The target was a bacteriocin immunity protein from Companilactobacillus.

Target sequence: MNRTDYEQVFEVVDDMYNSLSKNPDSDPDVLKVLITAATYLNNKKSSPQIIASKTVNGIMLANASNKTKLDQDNWNRLKQLLEFAKNGGPMNPTDFRAQF

Starting nanobody sequence: QVQLVESGGGLVQAGGSLRLSCAASGSTSGIFLMGWYRQAPGKQRELVAAINTTGYASYADSVKGRFTISRGNAKNTVYLQMNSLSVEDTAVYYCAAFSVRKRGKRIYFLGDVYWGQGTQVTVSS

The predicted pose of the binder on its target:
Amino acid sequence: MNRTDYEQVFEVVDDMYNSLSKNPDSDPDVLKVLITAATYLNNKKSSPQIIASKTVNGIMLANASNKTKLDQDNWNRLKQLLEFAKNGGPMNPTDFRAQF
Amino acid sequence: QVQLVESGGGLVQAGGSLRLSCAASGSTSGIFLMGWYRQAPGKQRELVAAINTTGYASYADSVKGRFTISRGNAKNTVYLQMNSLSVEDTAVYYCAAFSVRKRGKRIYFLGDVYWGQGTQVTVSS
Repeated sequence: MNRTDYEQVFEVVDDMYNSLSKNPDSDPDVLKVLITAATYLNNKKSSPQIIASKTVNGIMLANASNKTKLDQDNWNRLKQLLEFAKNGGPMNPTDFRAQF
Repeated sequence: QVQLVESGGGLVQAGGSLRLSCAASGSTSGIFLMGWYRQAPGKQRELVAAINTTGYASYADSVKGRFTISRGNAKNTVYLQMNSLSVEDTAVYYCAAFSVRKRGKRIYFLGDVYWGQGTQVTVSS
């Protein structure tokens, strides 16, 4: 049986948090967004798609206050969250092409 | 480079409504999130609302239920409908656009944040 959508999104959020928390230059606002996302996923506060979309917004908005940098792995995790929020599909990496 | 042009600001009586518009032009293909910040005299610039490419909107608690951000169907445009305005909403409102771009093969940045020049909203009692 495949993991639930909550578990899939939680794993990406958790991996991202653990990766970024090891870097002392990481933006504390991004770390807080990830903690909040993990809490919401555990409590099923809203759908995994809504939580993923809120998390992506929070990460991008934190950059307005402090510059943050993502390595390739964490960038891929951000793209996975966005694609999941958009489509609800598998958490596989794809080319990120932000369009408005 | 991305240029953001705000419009729709002005003077309004308390309880009234305004609709702000922001249009992005230039190298817009990387814009992922657009929104509105505001700054009142002597205060820090604060988030009002933002909407991403999936249509999900985030709001400051102080404006929830009164303000609505929406995307235009074309032309990298966002709107902020502001209802039930009070004097505490008086500020310069800035459009912001958040881009992403790849730098080299191994490191991405949350990219540039672009700002408009601002539009004044003044709410009189």

All structures and binding effects described here were computed, and none were measured.

Trial 1 made two binder edits, L33I in CDR1 and T53S in CDR2 (numbered sequentially along each chain). L33 had rested against target L61, while T53 had no consistent partner. The pair left the binder's predicted hold far looser than that of the starting design, which remained the parent sequence. The variant could not be placed reliably on the target. Isoleucine branches closer to the backbone than leucine and may have fitted poorly beside L61, but neither edit was tested alone.

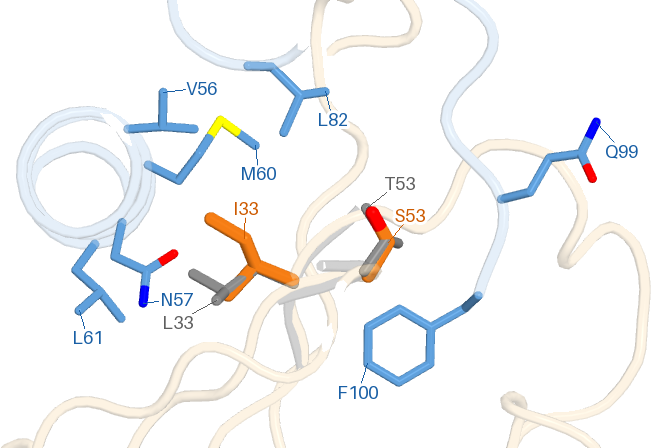
L33I and T53S overlaid on the earlier pose near target M60, L61 and L82, with old side chains gray, new ones orange and target residues blue. Only one of the repeated predictions is pictured each time, with dashes for its possible hydrogen bonds; the text counts only contacts that most of the models share.

Trial 2 made F98I in CDR3, where the phenylalanine had touched target M60, L61 and A64. Once edited, the binder was predicted to grip more loosely than the parent sequence, so F98 stayed. Isoleucine reached the same residues in a shifted pose, and binder V113 met target A64. The broad ring probably covered this nonpolar patch better.

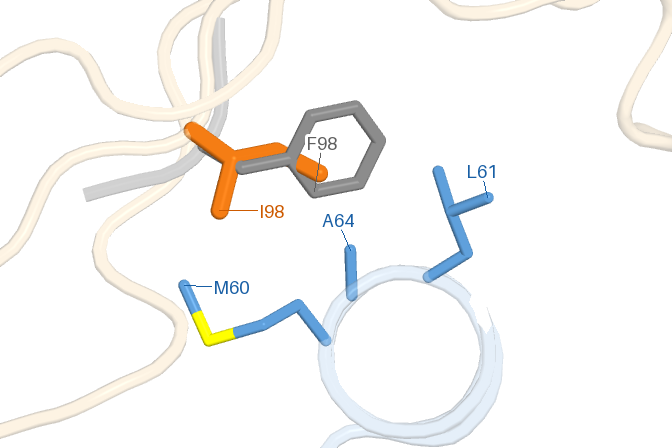
F98I beside target M60, L61 and A64.

Trial 3 made M34G, replacing a CDR1 methionine that had no lasting contact with the target. The edit was flagged for a large predicted affinity loss and dropped. No dependable pose emerged. This position usually points into a nanobody's core, so glycine may have left a cavity and loosened the loop.

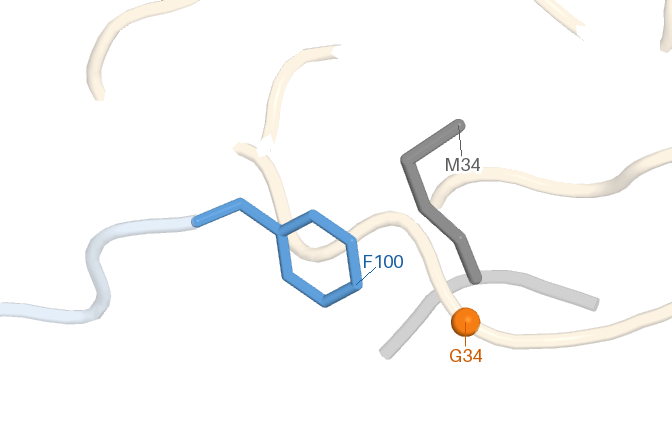
M34G superimposed on the earlier pose, with target F100.

Trial 4 combined M34Y with N52D. Binder M34 lacked a steady partner, but N52 in CDR2 had hydrogen-bonded to target S53 and N57. According to the model, the pair likely diminished binding greatly, and the parent sequence stood. The variant's placement was uncertain. Aspartate would have exchanged a hydrogen-bond donor for a negative charge, and tyrosine might have crowded the core; either could have been responsible.

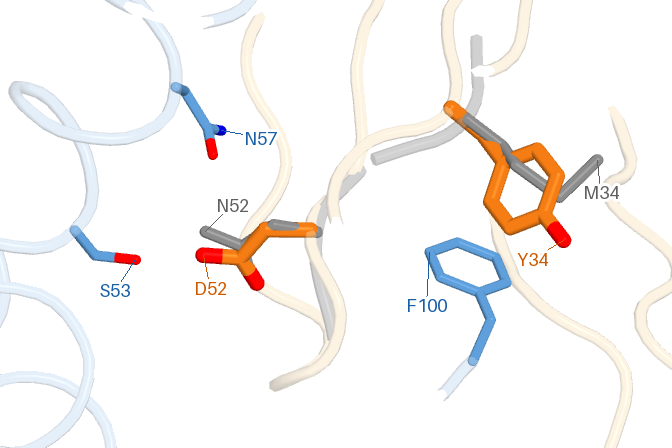
N52D and M34Y laid onto the earlier pose, with target S53, N57 and F100.

Trial 5 made T54I in CDR2, where threonine had leaned on target K86. The edit left the modelled hold tighter than that of the parent sequence and was carried forward. Isoleucine kept K86 and added target A85, while a shift in pose brought binder V113 against target N63. A larger, nonpolar side chain plausibly suited the alanine methyl group and the hydrocarbon stem of the lysine.

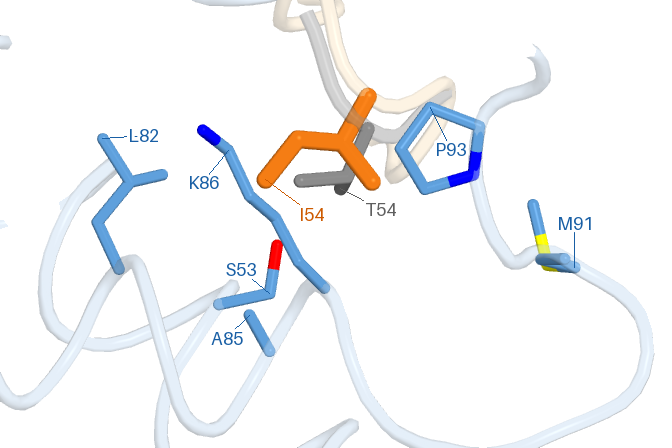
T54I near target L82, A85 and K86.

Trial 6 made F32Y in CDR1, at a ring that had nestled among target V56, M60 and L82. With this edit in place, the binder was expected to grip more loosely than the parent sequence, and F32 was retained. Tyrosine touched the same residues. Its hydroxyl may have given up water without finding a hydrogen-bond partner in those greasy surroundings.

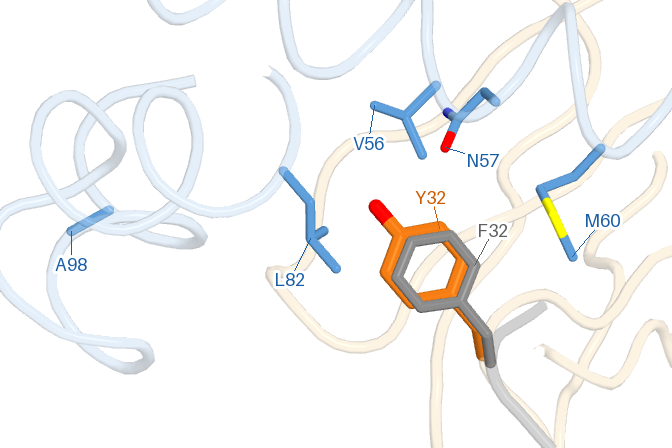
F32Y among target V56, M60 and L82.

Trial 7 paired S58Y in CDR2 with L110Y in CDR3. S58 had hydrogen-bonded to target N57. L110 had sat among target I59, M60, N63, T68 and W75, its backbone hydrogen-bonded to that of T68. The prediction flagged a large affinity loss, and both edits were discarded. No trustworthy arrangement of the complex was found. Either tyrosine could have been too bulky for its site.

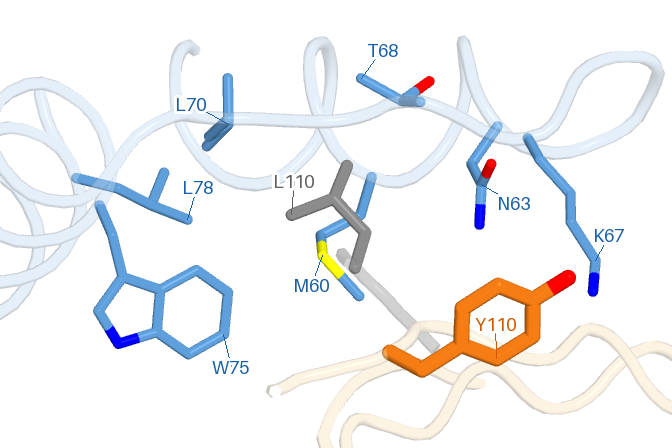
L110Y overlaid on the earlier pose, with target M60, N63, T68 and W75.

Trial 8 made A50I in CDR2 and V100T in CDR3. A50 had touched target L61, and V100 had touched target M60 and F100. From what the model said, the pair likely weakened binding severely, so the parent sequence was unchanged. The binder's position was unresolved. Isoleucine may have crowded L61, or threonine may have brought an unwelcome hydroxyl to a nonpolar contact.

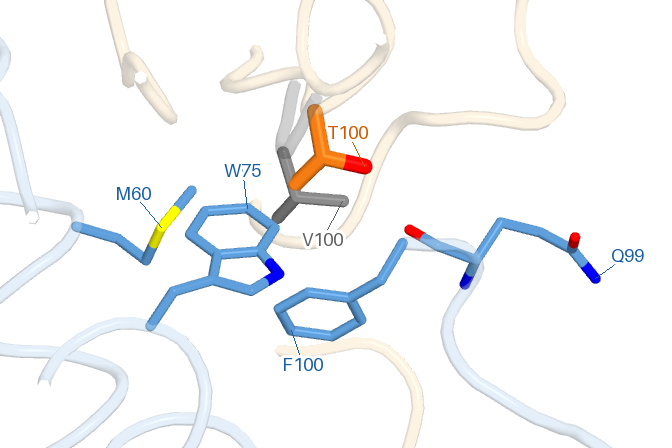
V100T superimposed on the earlier pose, near target M60, W75 and F100.

Trial 9 made A50L alone, again replacing the methyl group beside target L61. The edit left the computed hold far looser than that of the parent sequence and was rejected. There was no reliable pose to inspect. Together with the previous trial, this suggested that position 50 had little room for a larger side chain, even a hydrophobic one.

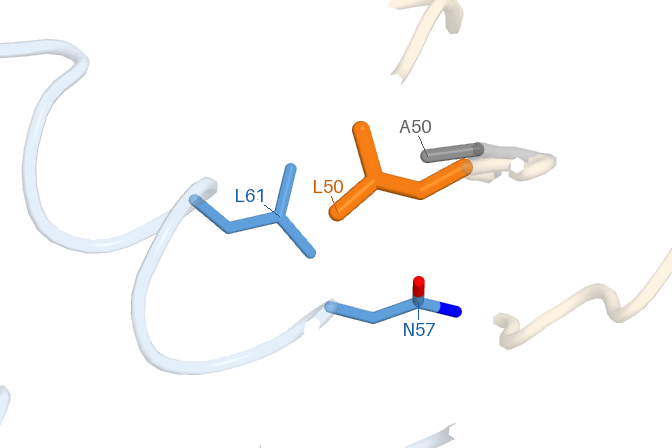
A50L laid onto the earlier pose, beside target N57 and L61.

Trial 10 combined T53Y with L110S. Binder T53 had no regular partner, whereas L110 had occupied the site around target M60, T68 and W75. Once both edits were made, the binder was predicted to grip far more loosely than the parent sequence, and neither was kept.

In a shifted pose, S110 only grazed W75, and the backbone bond to T68 was gone. Binder V100 also lost target M60. Y53, however, met target L82, K86, A98 and F100 and hydrogen-bonded to the L82 backbone. Losses around position 110 probably outweighed these new contacts, although the edits were not separated.

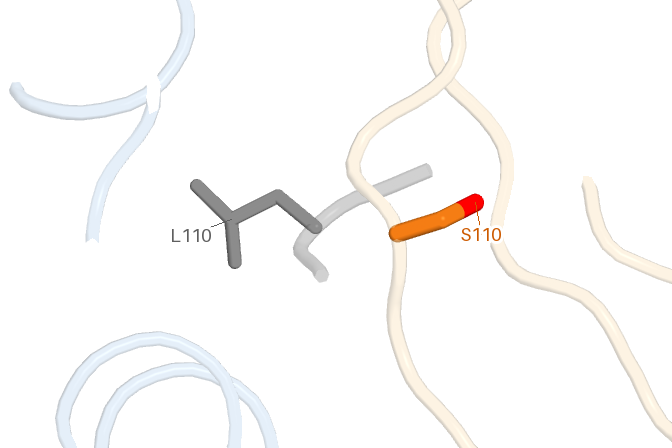
L110S with the old binder laid onto the new pose, where no target residue was near enough to draw.

Trial 11 made Y56F in CDR2 and R103D in CDR3. Y56 had lain against target I50 and S53, with hydrogen bonds to the target's G88 backbone and, through its own backbone, to target N57. R103 had no persistent contact. The pair was flagged for a predicted affinity gain, and the variant became the parent sequence.

F56 kept I50, S53 and the N57 bond, gave up G88 and added target K54, while D103 remained without a steady partner. As the pose shifted, binder Y108 reached target W75, binder R101 approached the like-charged target K67, and binder Y37 and V113 lost their contacts with target L61 and N63. These mixed changes did not show which edit helped.

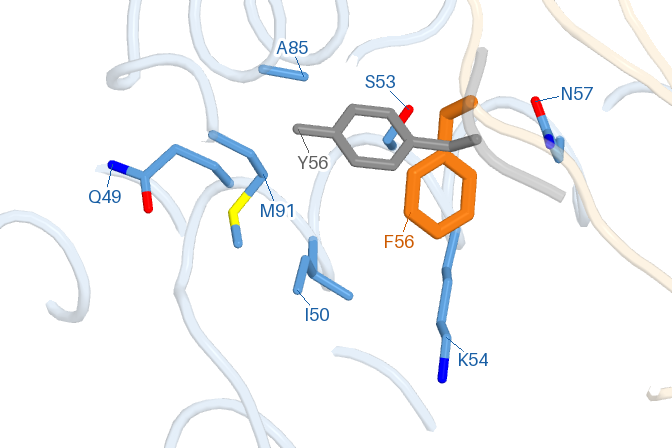
Y56F near target I50, S53, K54 and N57.

Trial 12 made I54V and the reversion F56Y. I54 had touched target L82, A85 and K86, while F56 had engaged target I50, S53, K54 and N57. By the model's account, the pair likely had little effect on binding, and the parent sequence was retained. Valine lost A85, and tyrosine kept the contacts of phenylalanine. Position 56 seemed to accept either ring, unless the two edits had offset each other.

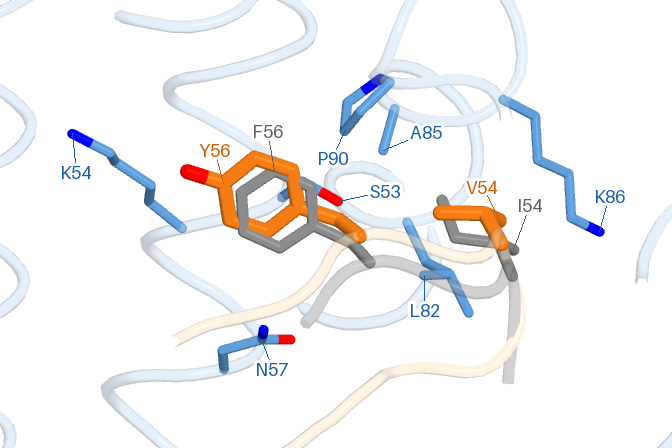
F56Y and I54V with target S53, K54, N57, L82, A85 and K86.

Trial 13 made V100L and L110N in CDR3. V100 had contacted target M60 and W75, and L110 had contacted target M60, N63, T68 and L70. The edits left the predicted hold much looser than that of the parent sequence and were set aside. The model settled on no convincing pose. Polar asparagine may have been a poor match for the largely nonpolar site at 110, though extra bulk at 100 could also have mattered.

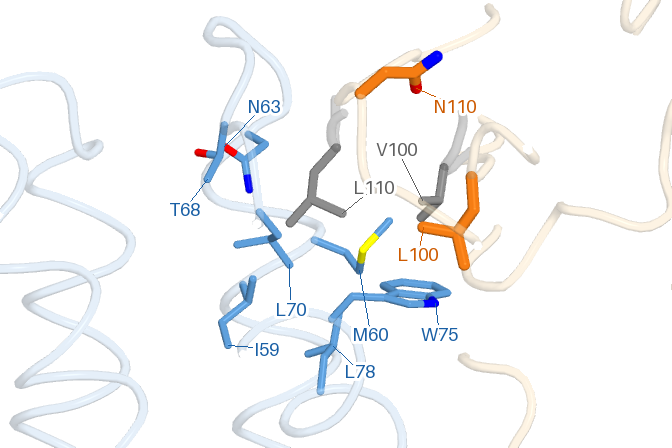
L110N and V100L overlaid on the earlier pose, with target M60, T68, L70 and W75.

Trial 14 paired T53I with F109Y. T53 had only brushed target L82, and F109 in CDR3 had rested on target K69. With both edits made, the binder was expected to grip more tightly than the parent sequence, and both were carried forward.

I53 settled against target L82, F96, A98 and F100, while Y109 stayed on K69. Binder I31, M34 and R71 also met target F100, and binder R101 no longer lay close to target K67. The new hydrophobic cluster around position 53 offered a plausible explanation, but a contribution from F109Y could not be excluded.

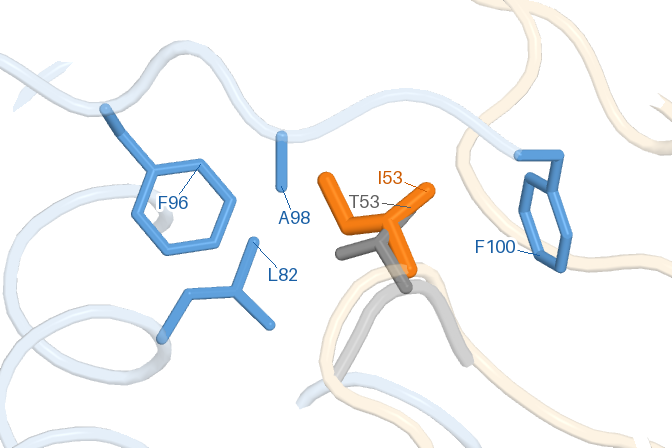
T53I among target L82, F96, A98 and F100.

Trial 15 made L33M and L110F. Binder L33 had touched target N57, M60 and L61, and L110 had touched target M60, T68 and L70. The computation flagged a large affinity loss, so the parent sequence stood. Both new residues kept those partners, and F110 added target N63. Elsewhere, binder F32 lost target W75 and L82, and binder I53 also lost L82, suggesting that the edits had disturbed neighbouring packing.

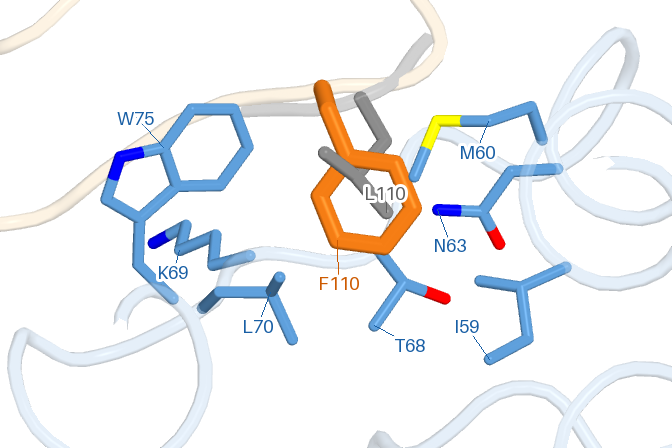
L110F beside target M60, N63, T68 and L70.

Trial 16 made L110F alone, replacing the same leucine against target M60, T68 and L70. The model indicated that this likely diminished binding, and leucine was kept. Phenylalanine preserved the backbone bond to T68 and touched target I59, M60, N63, L70, W75 and L78. That wider reach did not explain the loss, though the rigid ring may have fitted less comfortably. The drop was smaller than in trial 15, implying that L33M had added a cost there.

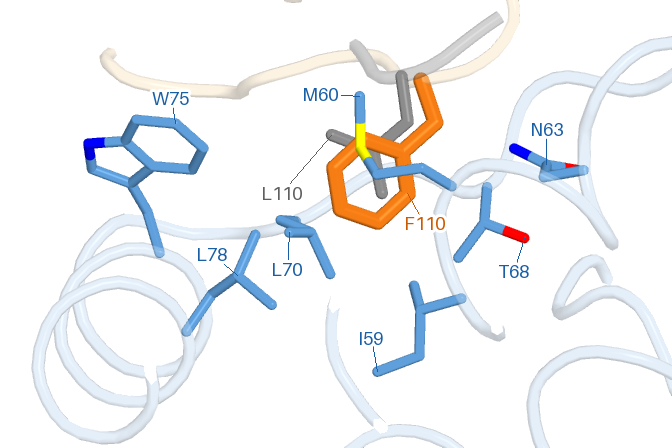
L110F with target I59, M60, N63, L70, W75 and L78.

The best design overall came from trial 14. It carried T53I, T54I, Y56F, R103D and F109Y, had a confidently modelled interface, and was predicted to bind far better than the starting nanobody.

Final sequence: QVQLVESGGGLVQAGGSLRLSCAASGSTSGIFLMGWYRQAPGKQRELVAAINIIGFASYADSVKGRFTISRGNAKNTVYLQMNSLSVEDTAVYYCAAFSVRKDGKRIYYLGDVYWGQGTQVTVSS

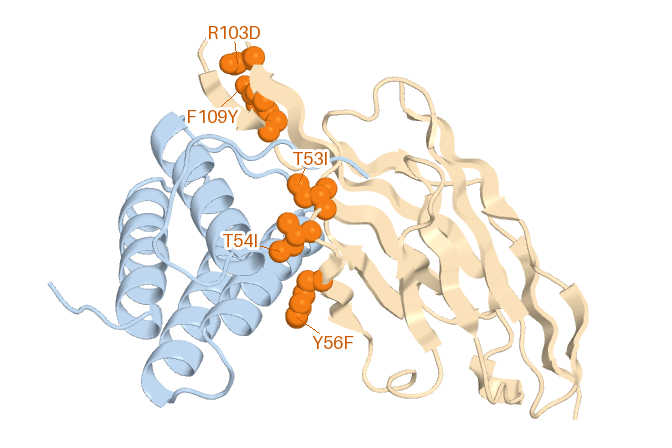
The whole final complex, with the target pale blue, the binder pale orange and side chains that differed from the start as orange spheres.

For this target, the predictions favored closely fitted nonpolar side chains over its M60, L61, W75 and L82. On the binder, that meant phenylalanine at 32 and 98, a small alanine at 50 and leucine at 110, with less direct support for leucine at 33 and valine at 100. They also favored isoleucine at 54 beside target A85 and K86 and, as part of a paired edit, isoleucine at 53 against target L82, F96 and F100. Either phenylalanine or tyrosine appeared acceptable at 56.

The favored design also kept polar anchors: binder N52 and S58 hydrogen-bonded to target N57, and the backbones of binder Y108 and L110 paired with those of target L70 and T68. The predictions argued against bulk at 50, a hydroxyl at 32, glycine at 34 and loss of the ring at 98. They also disfavored every variant that replaced N52, S58 or L110, although among those edits only L110F was tested alone.